The starting design is a nanobody directed at a peptidyl-prolyl cis-trans isomerase from unclassified Candidatus Saccharibacteria, possibly a single domain of that protein.

Target sequence: MPEFTPVGDVSELQATDKTVGDGQTAAENSNVIVQYIGALASNGIIFDTSLDTDQPAAFNLNEVIPGFRQGIIGMKVGGTRQILIPSDLGYGEQGTTGIPPNSDLVFTVSLLNVSN

Starting nanobody: QVQLVESGGGLVQAGGSLRLSCAASGITSKNLAIGWYRQAPGKERELVAGISMNSERKYYADSVKGRFTISRDNAKNTVYLQMNSLKPEDTAVYYCAANFVLKPGYQYWGQGTQVTVSS

Residues are numbered sequentially along each chain, not by an antibody scheme. All structures are predictions, and every outcome is computed from their interfaces rather than measured.

From CDR3, the binder's Leu102 sits among target Tyr36, Phe59, Ile65, Phe68 and Phe107, its backbone hydrogen-bonded to Ile65 and Tyr91. Nearby, binder Val101 meets target Asp48, and Lys103 forms a salt bridge with target Glu63. In CDR2, Arg57 pairs with target Asp52, while binder Ala33, Tyr59 and Asn99 line the target loop running from Thr96 to Gly98.

Each round makes substitutions in the reference, the best design so far, and is judged against it.

## Round 1: positions 33, 57 and 106

Changing alanine 33 to threonine, arginine 57 to histidine and tyrosine 106 to glutamine is predicted to be neutral. Binder His57 gives up the salt bridge to target Asp52 but hydrogen-bonds to the Ile46 backbone and touches Phe47, while binder Ser52 gains a bond to target Asp48. These gains may offset the loss. Position 33 stays against target Thr97, and position 106 has no lasting contact either way.

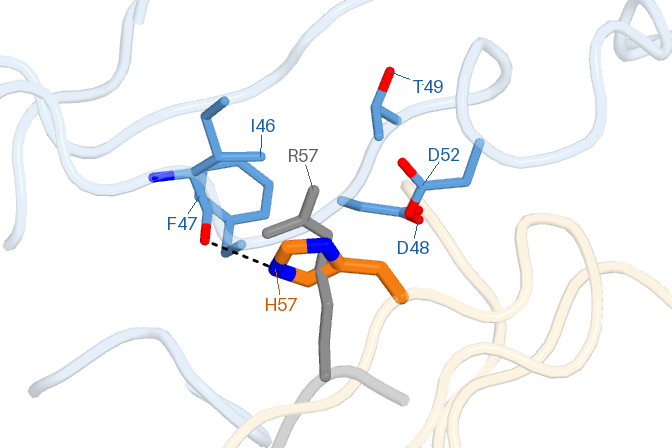
Arginine 57 to histidine near target Ile46, Phe47 and Asp52, with the old side chain gray, the new one orange and target residues blue. These views use one predicted model apiece and draw its polar contacts as dashes; some don't hold up in repeat predictions, and the text doesn't count them.

## Round 2: position 99

Asparagine 99 to aspartate, in CDR3, is predicted to be neutral. The similarly shaped aspartate keeps the hydrogen bond to target Thr96, whose hydroxyl can presumably partner either an amide or a carboxylate.

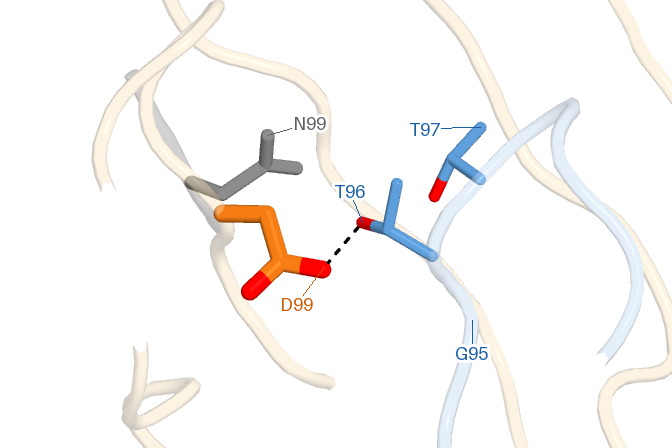
Asparagine 99 to aspartate beside target Gly95, Thr96 and Thr97.

## Round 3: position 59

A neutral effect is predicted for tyrosine 59 to threonine in CDR2. Both side chains rest against target Gly98, suggesting that the aromatic ring adds little in this pose.

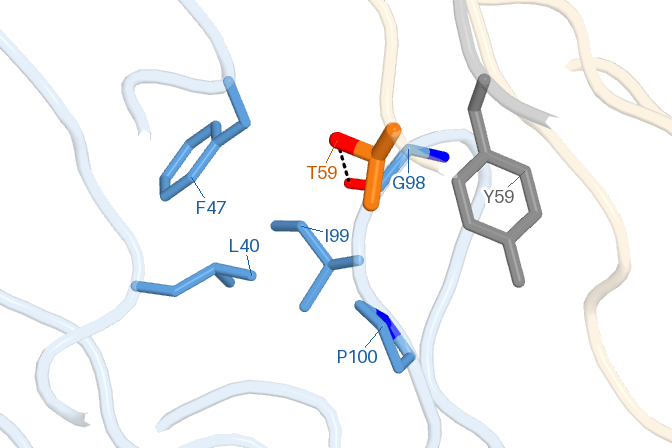
Tyrosine 59 to threonine near target Gly98, Ile99 and Pro100.

## Round 4: positions 55, 57 and 104

Together, serine 55 to valine, arginine 57 to tyrosine and proline 104 to glutamate are predicted to be beneficial, and this design becomes the reference. Binder Val55 lies against target Phe47 and Asp48, where the serine met Asp52. Tyr57 spreads over target Leu40, Ile45, Ile46 and Phe47 and hydrogen-bonds to the Gly98 backbone. Glu104 makes a backbone-to-backbone bond with target Glu63, plausibly using the amide hydrogen that proline lacks.

Binder Tyr37, Asn99 and Gln107 also gain hydrogen bonds to target Thr96 or Thr97. The salt bridges to target Asp52 and Glu63 both disappear, so nonpolar burial and new hydrogen bonds seem to outweigh them, though no single substitution can be credited.

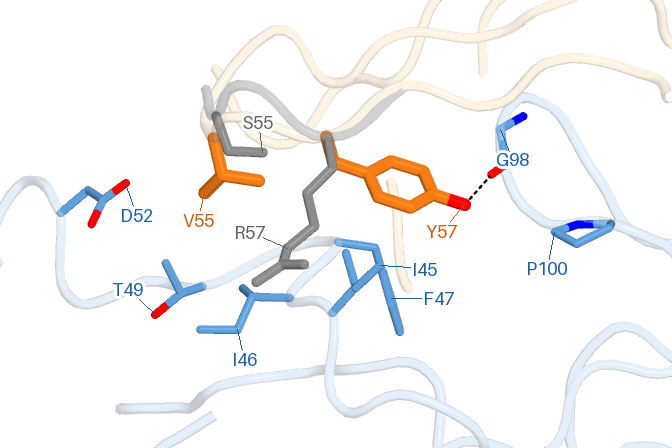
Arginine 57 to tyrosine and serine 55 to valine near target Ile45, Ile46, Phe47, Asp52 and Gly98, with the old binder laid onto the new pose.

## Round 5: position 101

Valine 101 to isoleucine is predicted to be neutral. This CDR3 position contacts target Phe47 and Asp48 either way, so the added carbon appears to fit without reaching anything new.

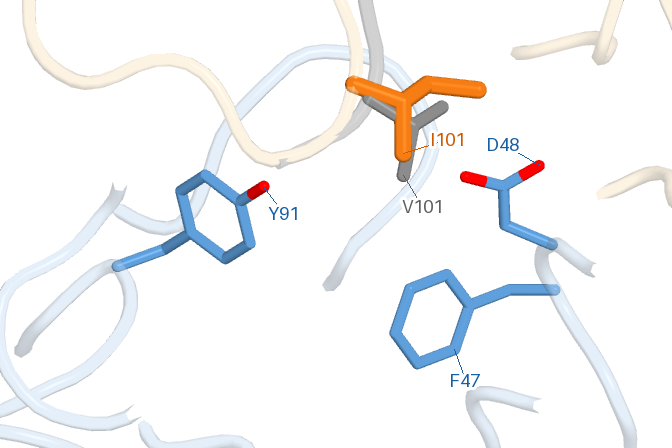
Valine 101 to isoleucine beside target Phe47, Asp48 and Tyr91.

## Round 6: position 55

The prediction for valine 55 to asparagine is strongly deleterious. No reliable complex emerges, so the new contacts are unknown. The valine covers target Phe47 and Asp48 on a strand, and a polar amide is probably a poor replacement against the phenyl ring.

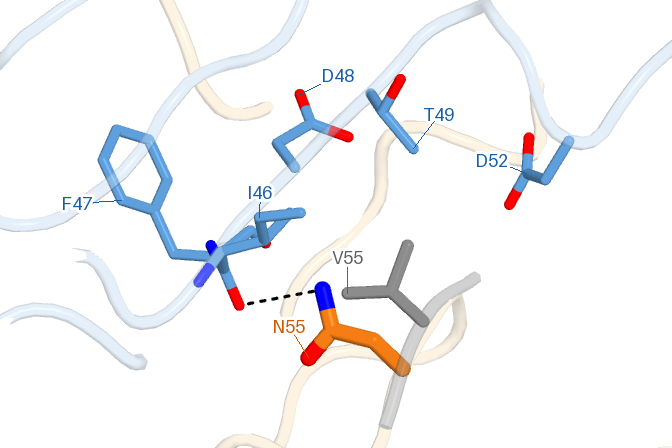
Valine 55 to asparagine near target Phe47, Asp48 and Thr49.

## Round 7: position 99

Asparagine 99 to valine is predicted to be beneficial and is carried forward. The binder trades this position's hydrogen bonds to target Thr97 for nonpolar contact with the same residue, and its Tyr57 now reaches target Ile99. Since aspartate offered no gain earlier, the site may prefer a small hydrophobic group, which can meet threonine's methyl and costs less to remove from water.

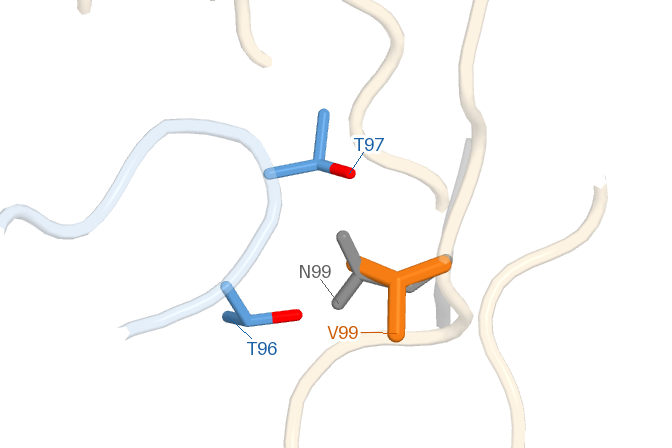
Asparagine 99 to valine beside target Thr96 and Thr97.

## Round 8: positions 33 and 103

Alanine 33 to leucine with lysine 103 to isoleucine is predicted to be strongly beneficial, and both enter the reference. In CDR1, the alanine only grazed target Thr97, whereas leucine reaches Ile99. In CDR3, the lysine had become marginal to target Glu63 and Val64, whereas isoleucine settles against Phe59. Two loosely engaged positions thus acquire hydrophobic partners, a likely source of the gain, although their shares are unresolved.

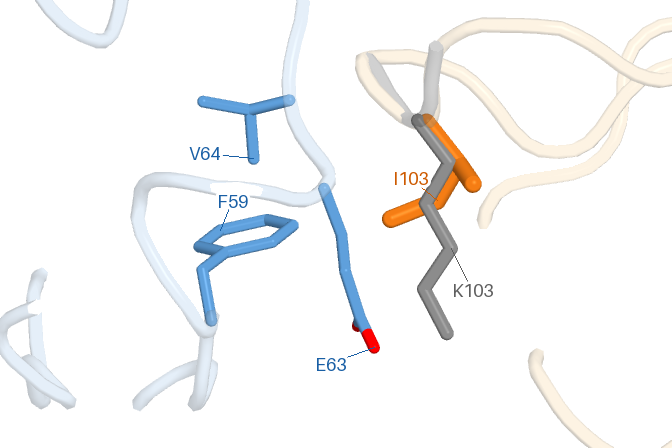
Lysine 103 to isoleucine near target Phe59, Glu63 and Val64.

## Round 9: positions 34 and 52

A strongly deleterious effect is predicted for isoleucine 34 to histidine plus serine 52 to threonine. Binder His34 remains at the fringe of target Thr97, and binder Thr52 moves closer to target Phe47. These contacts do not explain the decline. Position 34 typically faces a nanobody's core, which histidine might disturb.

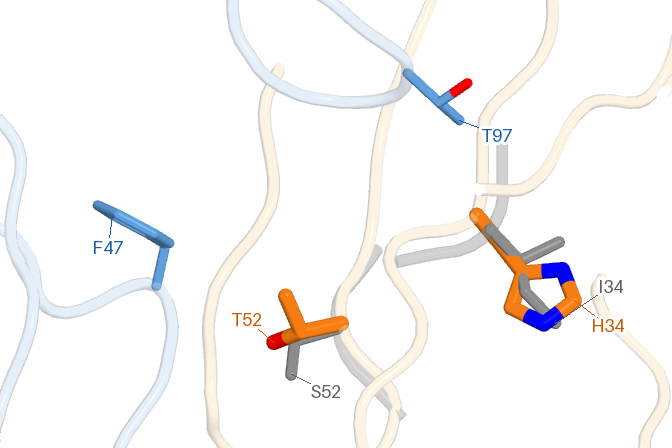
Serine 52 to threonine and isoleucine 34 to histidine, with target Phe47 and Thr97.

## Round 10: positions 57, 104 and 107

Tyrosine 57 to phenylalanine, glutamate 104 to methionine and glutamine 107 to histidine are jointly predicted to be strongly deleterious. Binder Phe57 still covers the hydrophobic patch but has no hydroxyl to bond with the target's Gly98 backbone. Met104 keeps the backbone bond to target Glu63, while His107 bonds to target Thr97 but no longer to Thr96. The lost hydrogen bonds are plausible causes, though neither is tested alone.

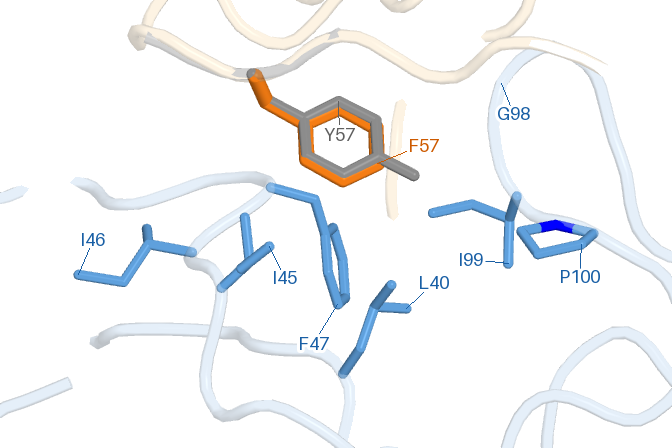
Tyrosine 57 to phenylalanine near target Ile45, Ile46, Phe47 and Gly98.

## Round 11: positions 57 and 102

Combining tyrosine 57 to leucine with leucine 102 to phenylalanine is predicted to be strongly deleterious. The binder cannot be placed with confidence. Its Leu102 occupies a largely aromatic target pocket that may be too tight for phenylalanine, but the simultaneous loss of the Tyr57 ring and hydroxyl could suffice.

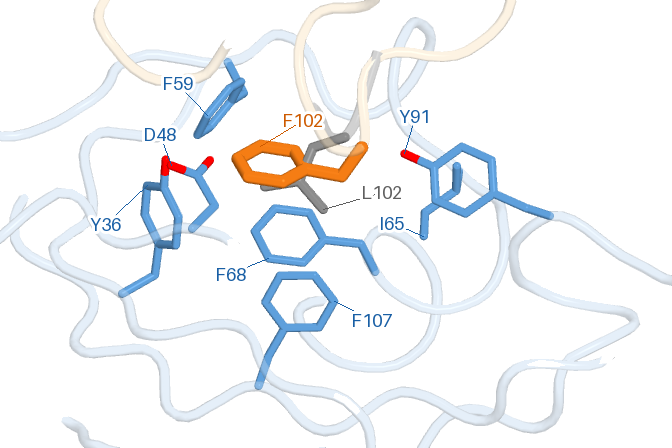
Leucine 102 to phenylalanine among target Tyr36, Phe59, Ile65, Phe68 and Phe107.

## Round 12: positions 54, 59 and 98

Asparagine 54 to phenylalanine, tyrosine 59 to tryptophan and alanine 98 to isoleucine are predicted to be deleterious as a set. Binder Phe54 makes more contact than the asparagine, but with polar target residues, Thr49, Asp52 and Thr53, which probably suit a phenyl ring poorly. The other two add bulk without new partners, and binder Tyr57 loses touch with target Ile99.

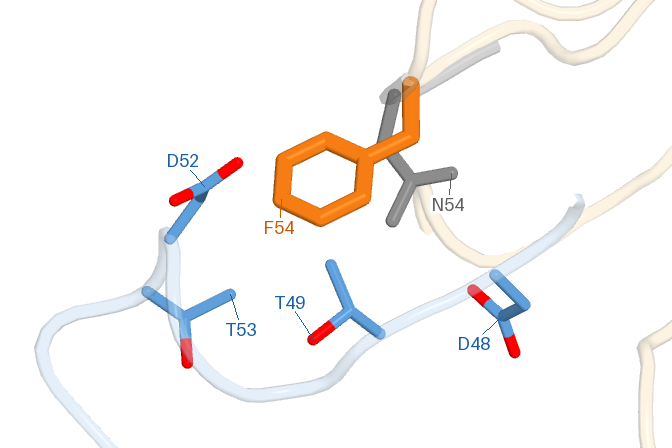
Asparagine 54 to phenylalanine beside target Asp48, Thr49, Asp52 and Thr53.

## Round 13: positions 30 and 57

For lysine 30 to histidine with tyrosine 57 to leucine, the predicted effect is strongly deleterious. In CDR1, Lys30 supplied a salt bridge to target Asp52 and a hydrogen bond to the Thr49 backbone; the shorter, mostly uncharged histidine keeps neither. Binder Leu57 retains only target Phe47 from the tyrosine's broad footprint. Either loss could account for the result.

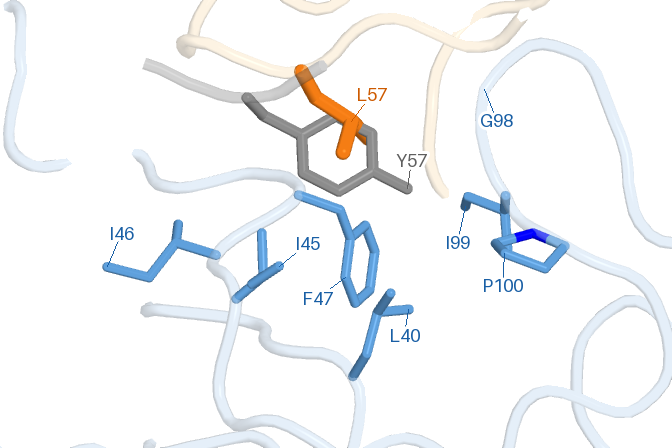
Tyrosine 57 to leucine near target Ile45, Ile46, Phe47 and Gly98.

## Round 14: position 103

Isoleucine 103 to arginine is predicted to be neutral, so the isoleucine stays. Arginine preserves the contact with target Phe59 and adds a hydrogen bond to the Ala58 backbone. Covering that ring may matter more than whether the side chain is charged.

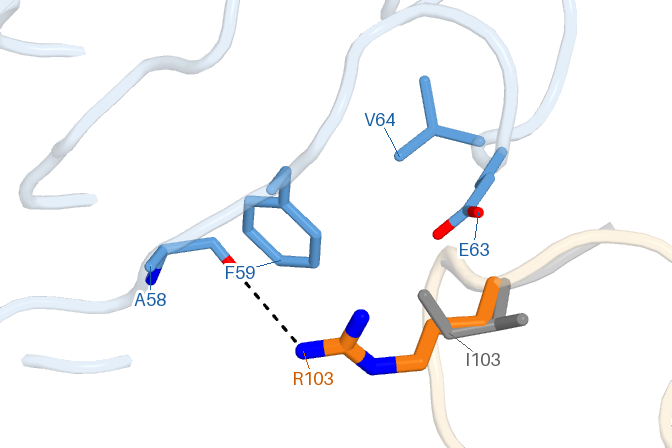
Isoleucine 103 to arginine beside target Ala58, Phe59 and Glu63.

## Round 15: positions 33, 57 and 97

Leucine 33 to threonine, tyrosine 57 to methionine and alanine 97 to threonine give a design in which the change is predicted to be strongly deleterious. No dependable binding arrangement is found. Threonine may be too short to reach target Ile99, and methionine offers neither ring nor hydroxyl, but the three effects cannot be separated.

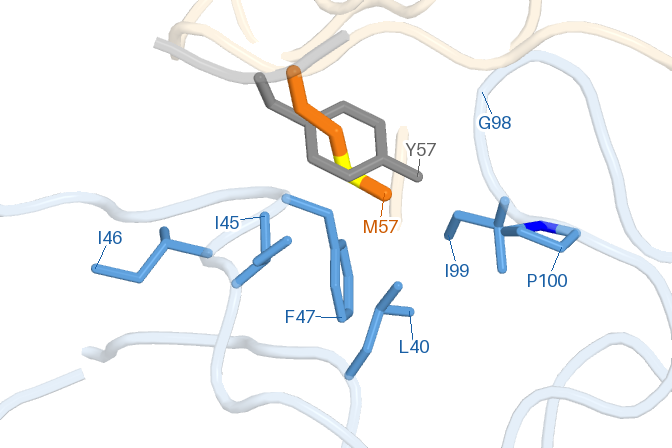
Tyrosine 57 to methionine near target Ile45, Ile46, Phe47 and Gly98.

## Round 16: position 31

Asparagine 31 to histidine, in CDR1, is predicted to be beneficial and joins the reference. Histidine keeps the hydrogen bond to target Tyr36, adds one to Asp48 and touches Ser50. Neighbouring binder Lys30 gains a bond to target Thr53. With two ring nitrogens, imidazole seems well suited to bridging this polar site.

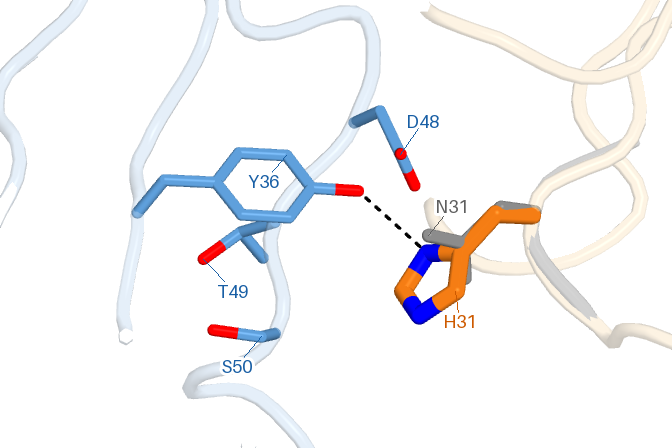
Asparagine 31 to histidine beside target Tyr36, Asp48 and Ser50.

## Round 17: position 35

Glycine 35 to asparagine is predicted to be strongly deleterious. The new CDR1 side chain meets target Thr97 and bonds to the Gly98 backbone, yet framework Tyr37 of the binder loses its close packing with Thr97. Glycine may leave room that this target loop needs, so that filling it costs more than a hydrogen bond returns.

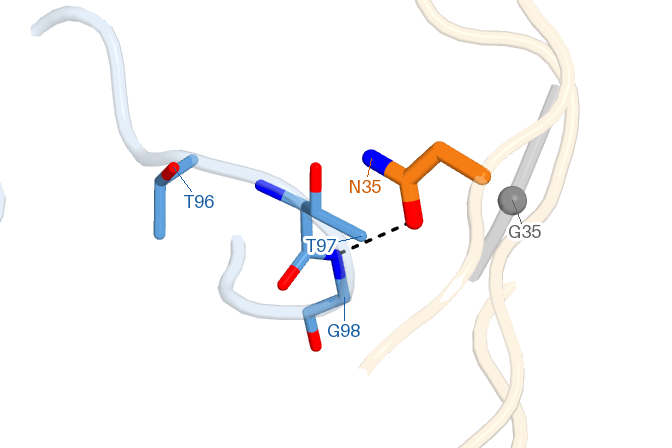
Glycine 35 to asparagine beside target Thr96, Thr97 and Gly98.

## Round 18: positions 31 and 57

Pairing histidine 31 to arginine with tyrosine 57 to tryptophan is predicted to be deleterious. Binder Arg31 abandons target Tyr36 and Asp48 for Gln55 and Ala57, and binder Lys30 loses its salt bridge to Asp52. Trp57 keeps the bond to the target's Gly98 backbone and much of the hydrophobic contact. The disrupted CDR1 network is the more visible cost, though tryptophan may contribute.

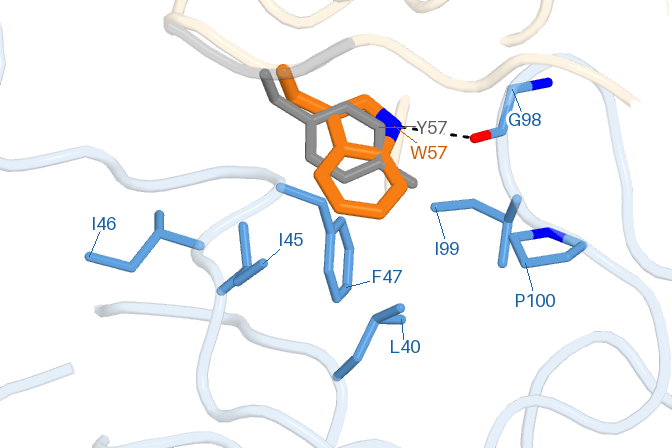
Tyrosine 57 to tryptophan near target Leu40, Ile45, Phe47, Gly98 and Ile99.

## The resulting design

The best design is the reference from round 16, predicted to be a large improvement on the start, with a confidently modelled interface. It carries His31, Leu33, Val55, Tyr57, Val99, Ile103 and Glu104.

Final sequence: QVQLVESGGGLVQAGGSLRLSCAASGITSKHLLIGWYRQAPGKERELVAGISMNVEYKYYADSVKGRFTISRDNAKNTVYLQMNSLKPEDTAVYYCAAVFVLIEGYQYWGQGTQVTVSS

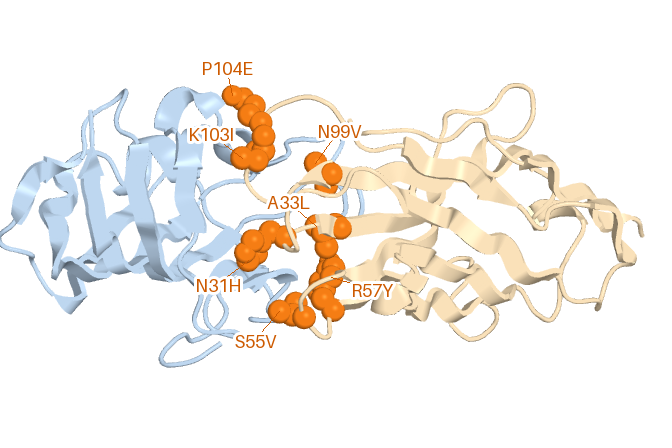
The whole final complex, with the target pale blue, the binder pale orange and side chains that differ from the start as orange spheres.

The predictions favor a binder that covers the target's hydrophobic surfaces and secures their edges with hydrogen bonds. Binder Leu102 occupies the pocket formed by target Tyr36, Phe59, Ile65, Phe68 and Phe107, with backbone bonds from positions 102 and 104 alongside. Binder Tyr57 spans target Ile45 to Phe47 and bonds to Gly98; every design replacing it fares worse, although each also changes something else.

Around these anchors, the predictions favor small aliphatic side chains at binder positions 55 and 101 against target Phe47, and at 99 against target Thr97. Leucine at 33 reaches target Ile99, and either isoleucine or arginine at 103 covers target Phe59. The polar patch of target Tyr36, Asp48 and Asp52 is best served by binder His31 and Lys30.

The clearest things to avoid are asparagine at binder position 55 and in place of Gly35. Less certainly, the predictions disfavor phenylalanine at 54 or 102, histidine at 34 and arginine at 31.